Biochemist: Which surface of the target, a RidA family protein from an unclassified Streptomyces, does this nanobody cover?

The target sequence: MTAEITRINPPRLHATPGYHHITVVEAGRTAHLAGQCPLDPTGKLVGPGDLDAQIDQVAANAATALNAVGAGPEHVVRSLIHVVSDDVAVLGDAWRRLTASVIGPAFTTASTLLGVARLGFPGQLVEVDLTAALPD

The starting nanobody: EVQLVESGGGVVQPGGSLRLSCAASGSISGDNVMAWYRQAPGKQRELVALIGSNGLTLSADSVKGRFTISRVNAKDTVYLQMNSLRPEDTALYYCYMLQYLDGRTYQYWGQGTLVTVSS

Structure prediction before any mutation:
Amino acid sequence: MTAEITRINPPRLHATPGYHHITVVEAGRTAHLAGQCPLDPTGKLVGPGDLDAQIDQVAANAATALNAVGAGPEHVVRSLIHVVSDDVAVLGDAWRRLTASVIGPAFTTASTLLGVARLGFPGQLVEVDLTAALPD
Amino acid sequence: EVQLVESGGGVVQPGGSLRLSCAASGSISGDNVMAWYRQAPGKQRELVALIGSNGLTLSADSVKGRFTISRVNAKDTVYLQMNSLRPEDTALYYCYMLQYLDGRTYQYWGQGTLVTVSS
Repeated sequence: MTAEITRINPPRLHATPGYHHITVVEAGRTAHLAGQCPLDPTGKLVGPGDLDAQIDQVAANAATALNAVGAGPEHVVRSLIHVVSDDVAVLGDAWRRLTASVIGPAFTTASTLLGVARLGFPGQLVEVDLTAALPD
Repeated sequence: EVQLVESGGGVVQPGGSLRLSCAASGSISGDNVMAWYRQAPGKQRELVALIGSNGLTLSADSVKGRFTISRVNAKDTVYLQMNSLRPEDTALYYCYMLQYLDGRTYQYWGQGTLVTVSS
């Protein structure tokens, strides 16, 4: 049985710019992905100093991880986006690029966008954490 | 507002090929992803293939090696080349766009084009 995913924006909450306030998932198997980092398969940072290149690599890595469990971006029910920046315009640019990427549909459900001081790998500017409701 | 119009569906024998196209019109940004979904009778709609604004693609495992998504002029037309068609590929195929425009994302669906694979 494929899990049904319901997106809800209650009318008494603010309009959202593409995500939904609430995502409800029927019982089923859930994949919890580790935060995807802008590293190549050998563990080397892609795009030092280049947020856009790092976003593209994170999107590709997240797509790979989803595919490994038979899922796609449309099965993502929760996302957490970390960007190394204190500038809301940079956060907005990251959101823009992620929503236009191969994992763009992932950001139509519940989502959190954060600016952070540092991430775990040297030179890392972005990390995306996804949870997916698995198809049967 | 964006309108998506699919074409290229039809009846084909197993092993045959079809090319679907989807023309997008209206207020189109360069920050979009386009995709093909399909819905077979009695089944839920499923992703077939997706192409992001940077040109990277995703395909469902069931169609890998047989279907190829591509896009011309980056923004306005997407194609699905469907080779080695099987009866289980019979479905209504929908074009989809998710685009970022002026701080918001918007989703759009086409009306669908029917593909029938039968002997």

Structural biologist: A largely helical face and its neighbouring loops. CDR3 lies over target residues Pro17, Trp95 to Thr99 and Gly104 to Thr108, CDR2 covers Ala100, Val102 and Pro73, and CDR1 reaches Arg96. Numbering is sequential along each chain, not by an antibody scheme. All structures and binding outcomes here are computed, not measured.

Biochemist: The first step is S53N/L56F, in CDR2. How does it fare?

Structural biologist: It is predicted to bind worse. Binder Ser53 hydrogen-bonds to the backbone of target Ala100, and binder Leu56 rests on target Val102. Larger side chains may crowd these spots, but the variant has no reliable pose to show it.

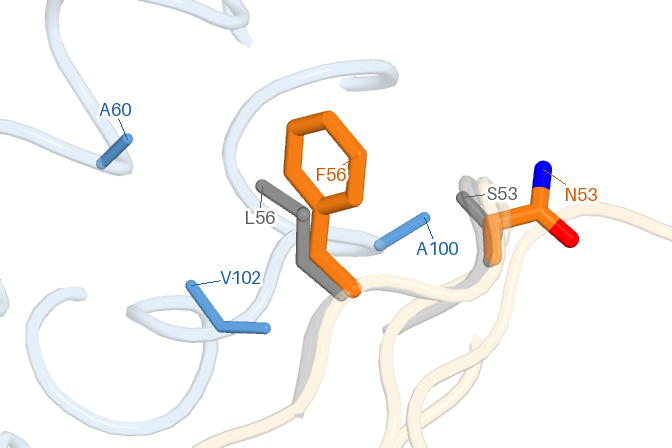
S53N/L56F near target Ala60, Ala100 and Val102, with old side chains gray, new ones orange and target residues blue. Each close-up shows one of several predicted models, with close polar atoms joined by dashes; the discussion ignores those that don't recur across predictions.

Biochemist: What about N32Y/Y100W, on the starting design?

Structural biologist: The modelled interaction gets much weaker. Binder Asn32 only grazes target Ala100, while binder Tyr100 lies against target Trp95 and Arg96. Either new ring could be too bulky, though the placement is uncertain.

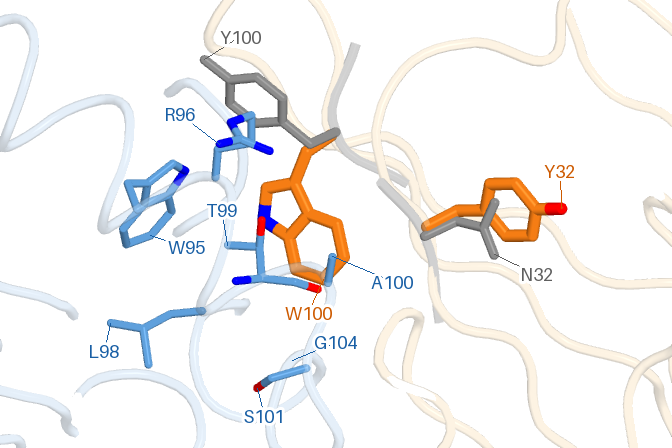
N32Y/Y100W laid onto the earlier pose, near target Trp95, Arg96 and Ala100.

Biochemist: And L58V/Q107I?

Structural biologist: That is predicted to be very harmful, with no dependable pose. Binder Leu58 touches target Ala63, Pro73 and Val102, a nonpolar patch that valine may be too short to fill. The binder also gives up Gln107, which sits against target Thr108.

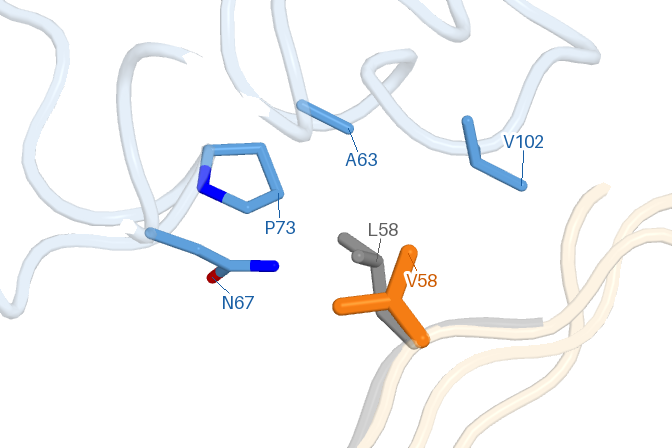
L58V laid onto the earlier pose, near target Ala63, Pro73 and Val102.

Biochemist: What does R104D/Q107L do in CDR3?

Structural biologist: The modelled interface deteriorates sharply. Binder Arg104 hydrogen-bonds to the backbone of target Thr16 and leans on Pro17. Aspartate is shorter and cannot donate that bond, but new contacts are unresolved, and replacing binder Gln107 may contribute.

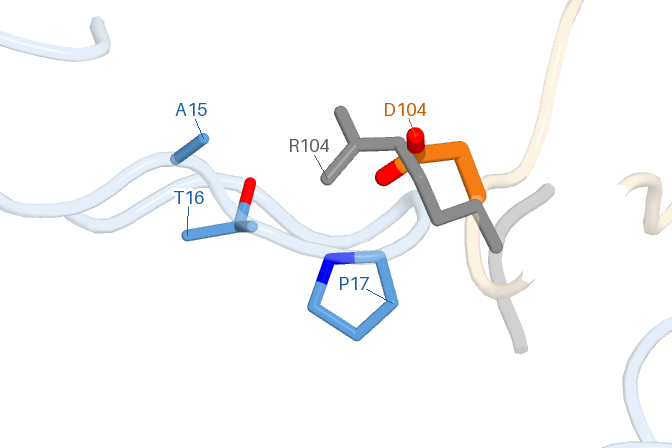
R104D beside target Ala15, Thr16 and Pro17.

Biochemist: How about L50H/T105R?

Structural biologist: It is predicted to bind far worse and cannot be placed confidently. Binder Leu50 meets nonpolar target Val102 and Pro105, and binder Thr105 hydrogen-bonds to the backbone of target Pro17. A polar ring or a long, charged side chain may fit poorly there.

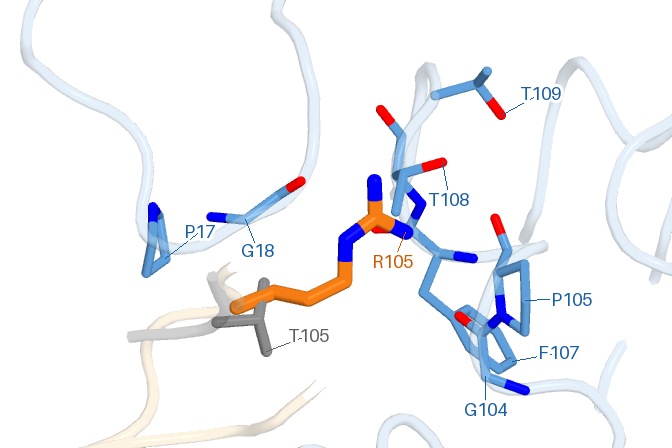
T105R laid onto the earlier pose, near target Pro17, Gly18 and Phe107.

Biochemist: What comes of S53I/L98V?

Structural biologist: The pair is predicted to impair binding severely, leaving the pose in doubt. Isoleucine adds branched bulk where the binder approaches target Ala100. Valine may lack the reach of binder Leu98, which spans target Gly104, Pro105 and Thr108.

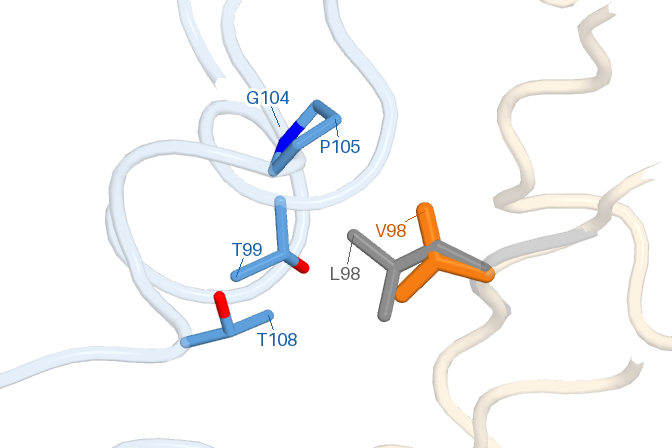
L98V laid onto the earlier pose, near target Gly104, Pro105 and Thr108.

Biochemist: And L58I/T105N?

Structural biologist: The modelled interface improves, making this the running best. Binder Asn105 keeps the backbone-to-backbone bond with target Pro17, though threonine's other bond there goes. It adds packing on target Gly18 and Trp95, and hydrogen bonds to Trp95 and Thr99. Binder Leu98 and Tyr100 also reach that threonine, while Ser53 loses its packing on target Ala100. Binder Ile58 retains only target Pro73, so I suspect the new amide helps most, although neither change is isolated.

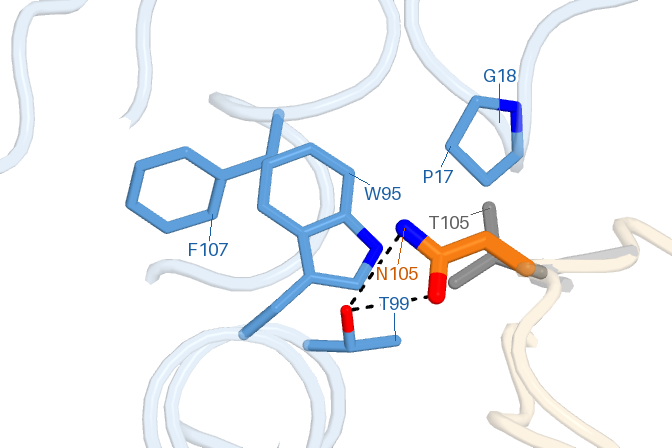
T105N among target Pro17, Gly18, Trp95 and Thr99.

Biochemist: With those carried forward, what does L50N/Y96F do?

Structural biologist: The modelled interaction becomes far weaker, with no trustworthy pose. Asparagine offers target Val102 and Pro105 less nonpolar surface than leucine does. Binder Tyr96 merely brushes that proline, so contacts say little about losing its hydroxyl.

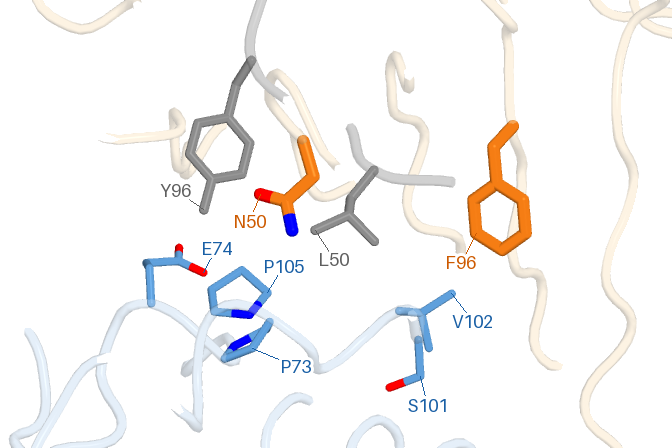
L50N/Y96F near target Val102 and Pro105.

Biochemist: What about V33I/N105A?

Structural biologist: It is predicted to be very harmful. Binder Val33 only skims target Thr99 to Ser101 and Pro105, and where isoleucine would sit is unclear. Alanine cannot make side-chain hydrogen bonds to target Trp95 and Thr99, a plausible cost.

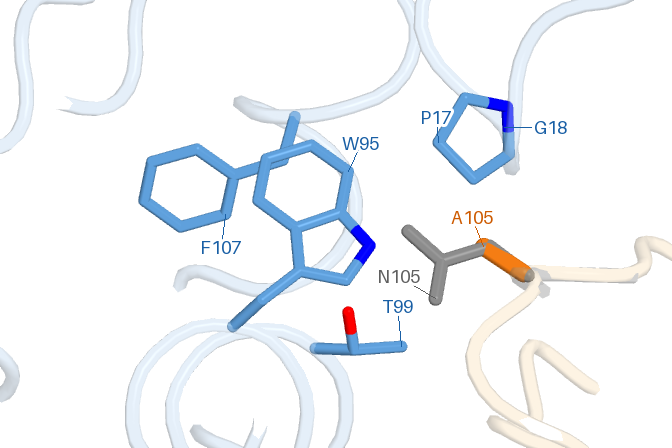
N105A laid onto the earlier pose, near target Pro17, Trp95 and Thr99.

Biochemist: How does L50F/S53T fare?

Structural biologist: It is predicted to bind much worse, with no settled pose. Phenylalanine stays nonpolar but may be the wrong shape for target Val102 and Pro105. Threonine keeps a hydroxyl, yet its methyl could crowd target Ala100.

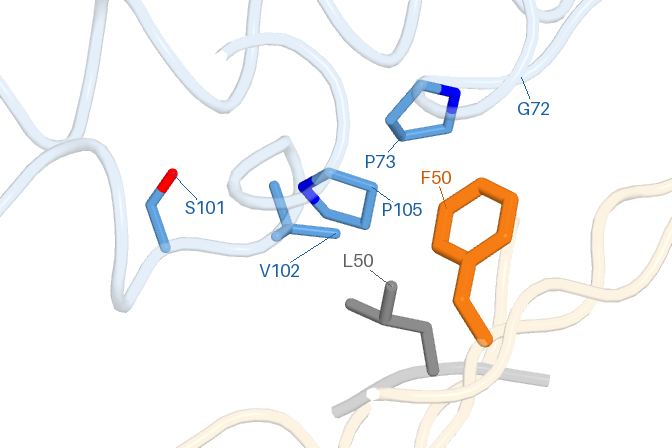
L50F near target Pro73, Val102 and Pro105.

Biochemist: And N32F/S53L?

Structural biologist: The modelled interface deteriorates badly. Both changes put hydrophobic bulk near target Ala100, possibly disturbing its backbone bond with binder residue 53. Without a credible pose, that remains an inference.

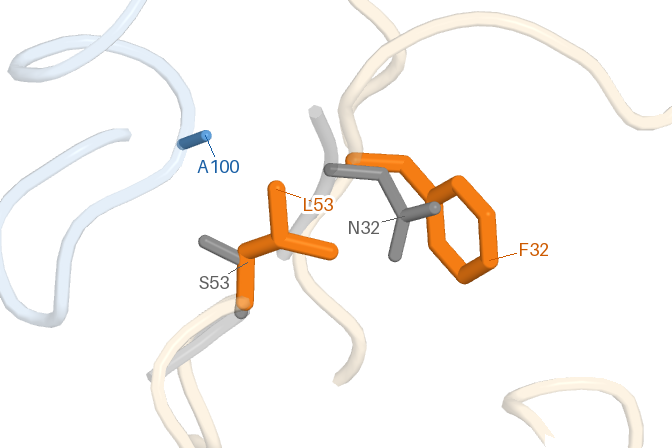
N32F/S53L beside target Ala100.

Biochemist: What happens with L50Y/I58S?

Structural biologist: Predicted binding is greatly impaired, and the placement is unreliable. Tyrosine may overfill leucine's place on target Val102 and Pro105, while serine removes the nonpolar bulk resting on target Pro73.

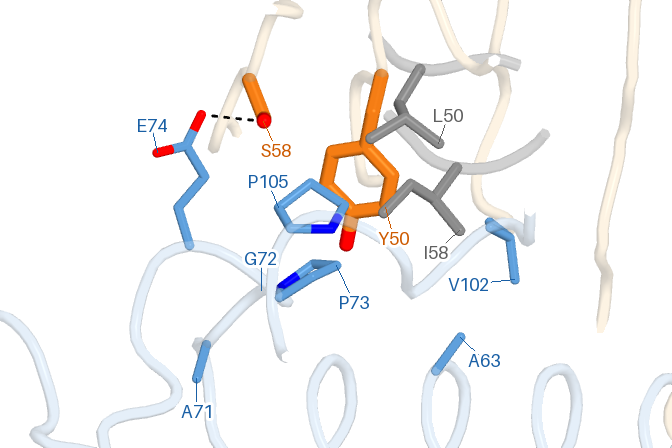
L50Y/I58S near target Pro73, Val102 and Pro105.

Biochemist: How about V33H/N54Y?

Structural biologist: The modelled interaction gets much weaker. Binder Val33 lightly touches the stretch around target Ala100, and binder Asn54 hardly reaches target Asp56. The rings may be too large, but these faint contacts and an uncertain pose explain little.

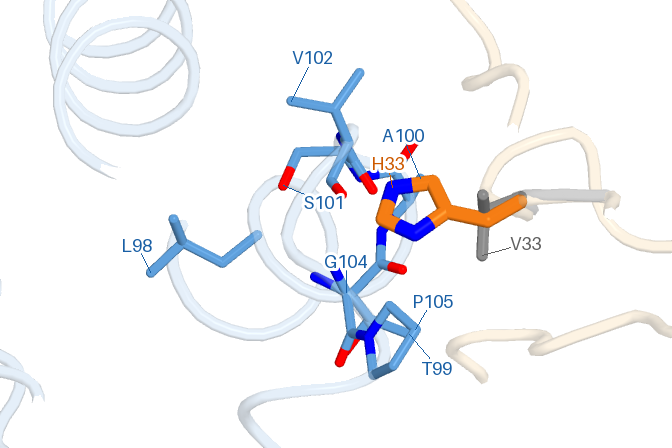
V33H laid onto the earlier pose, near target Thr99, Ala100 and Ser101.

Biochemist: And V33N/S53A?

Structural biologist: This is predicted to bind better and becomes the running best. Binder Asn33 hydrogen-bonds to the backbone of target Thr99 and Ser101, which valine's side chain cannot do. Binder Ala53 gives up serine's hydroxyl bond but keeps the backbone-to-backbone bond with target Ala100 and packs against it. A compact amide and a small methyl seem to suit this exposed backbone, though they share the credit.

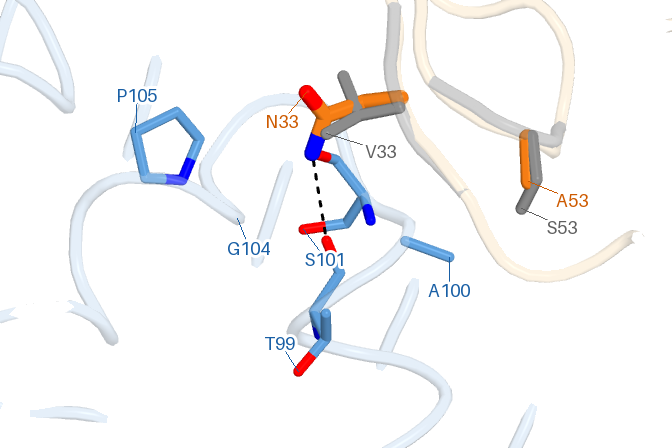
V33N/S53A beside target Thr99, Ala100 and Ser101.

Biochemist: On that design, what does D31I/I58L do?

Structural biologist: It is predicted to be very harmful, with no convincing pose. Isoleucine cannot keep binder Asp31's salt bridge with target Arg96. Binder Ile58, now on target Pro73 and Val102, merely reverts to the starting leucine, so the lost charge seems the likelier cause.

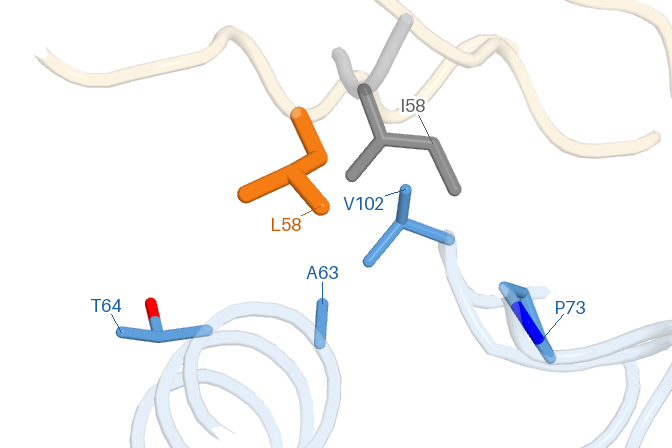
I58L near target Ala63, Pro73 and Val102.

Biochemist: What about N32L/N33M, in CDR1?

Structural biologist: The modelled interface deteriorates markedly. Binder Leu32, like asparagine, scarcely touches target Ala100. Binder Met33 packs on target Ala100 and Pro105 but loses both hydrogen bonds. Elsewhere, binder Leu47 gains a backbone bond to target Glu74, and binder Lys64 loses its bond to target Asn67. The added packing apparently cannot replace the polar contacts.

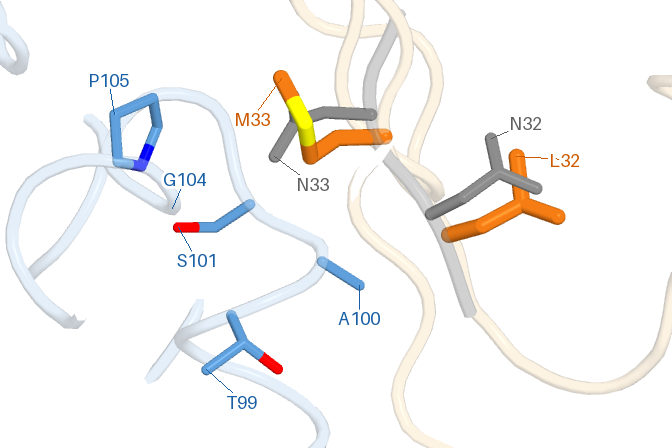
N32L/N33M near target Thr99, Ala100, Ser101 and Pro105.

Biochemist: And L98I/Y100L?

Structural biologist: It is predicted to bind far worse, and the pose is doubtful. Binder Leu98 fits against target Thr99, Gly104, Pro105 and Thr108, and isoleucine branches differently. Leucine at binder position 100 may cover target Trp95, Arg96 and Thr99 less well than tyrosine's flat ring.

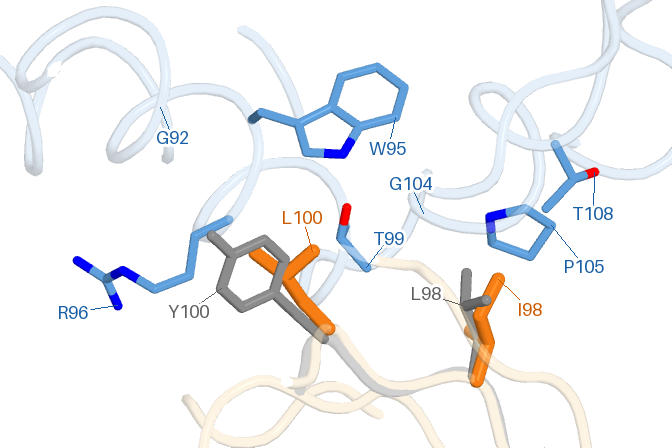
L98I/Y100L laid onto the earlier pose, near target Trp95, Arg96, Thr99 and Pro105.

Biochemist: Which design is best overall?

Structural biologist: The one carrying V33N/S53A/L58I/T105N. It is predicted to bind far better than the start, with moderate confidence in its interface.

Its sequence: EVQLVESGGGVVQPGGSLRLSCAASGSISGDNNMAWYRQAPGKQRELVALIGANGLTISADSVKGRFTISRVNAKDTVYLQMNSLRPEDTALYYCYMLQYLDGRNYQYWGQGTLVTVSS

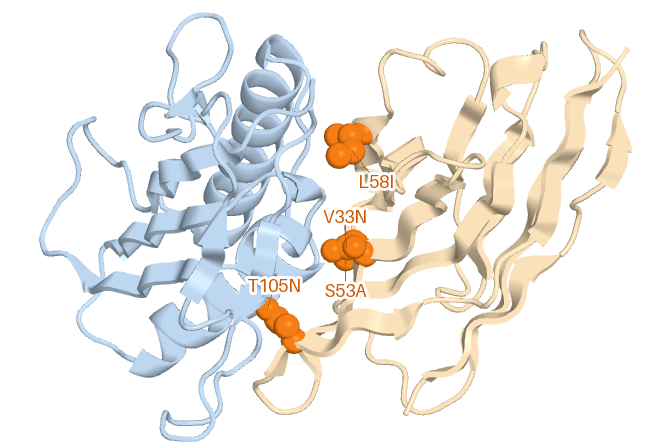
The final complex, target pale blue and binder pale orange, with side chains that differ from the start as orange spheres.

Biochemist: So what does this target want from a binder?

Structural biologist: The predictions favor compact hydrogen-bonding groups around target Thr99: binder Asn33 for the backbone there and at Ser101, and binder Asn105 for Thr99 and the Pro17 backbone. Binder position 53 seems to need a very small residue against target Ala100. Aliphatic binder Leu50, Leu56, Ile58 and Leu98 cover the patch around target Pro73, Val102 and Pro105. Binder Asp31 and Tyr100 supply a negative charge and a ring for target Arg96, and binder Arg104 bonds to the target's Thr16 backbone.

They disfavor extra bulk at binder positions 32, 33 and 53, rings or polar groups at 50, shorter side chains at 58 and 98, and losing the salt bridge. Because every change came paired, each preference is an inference.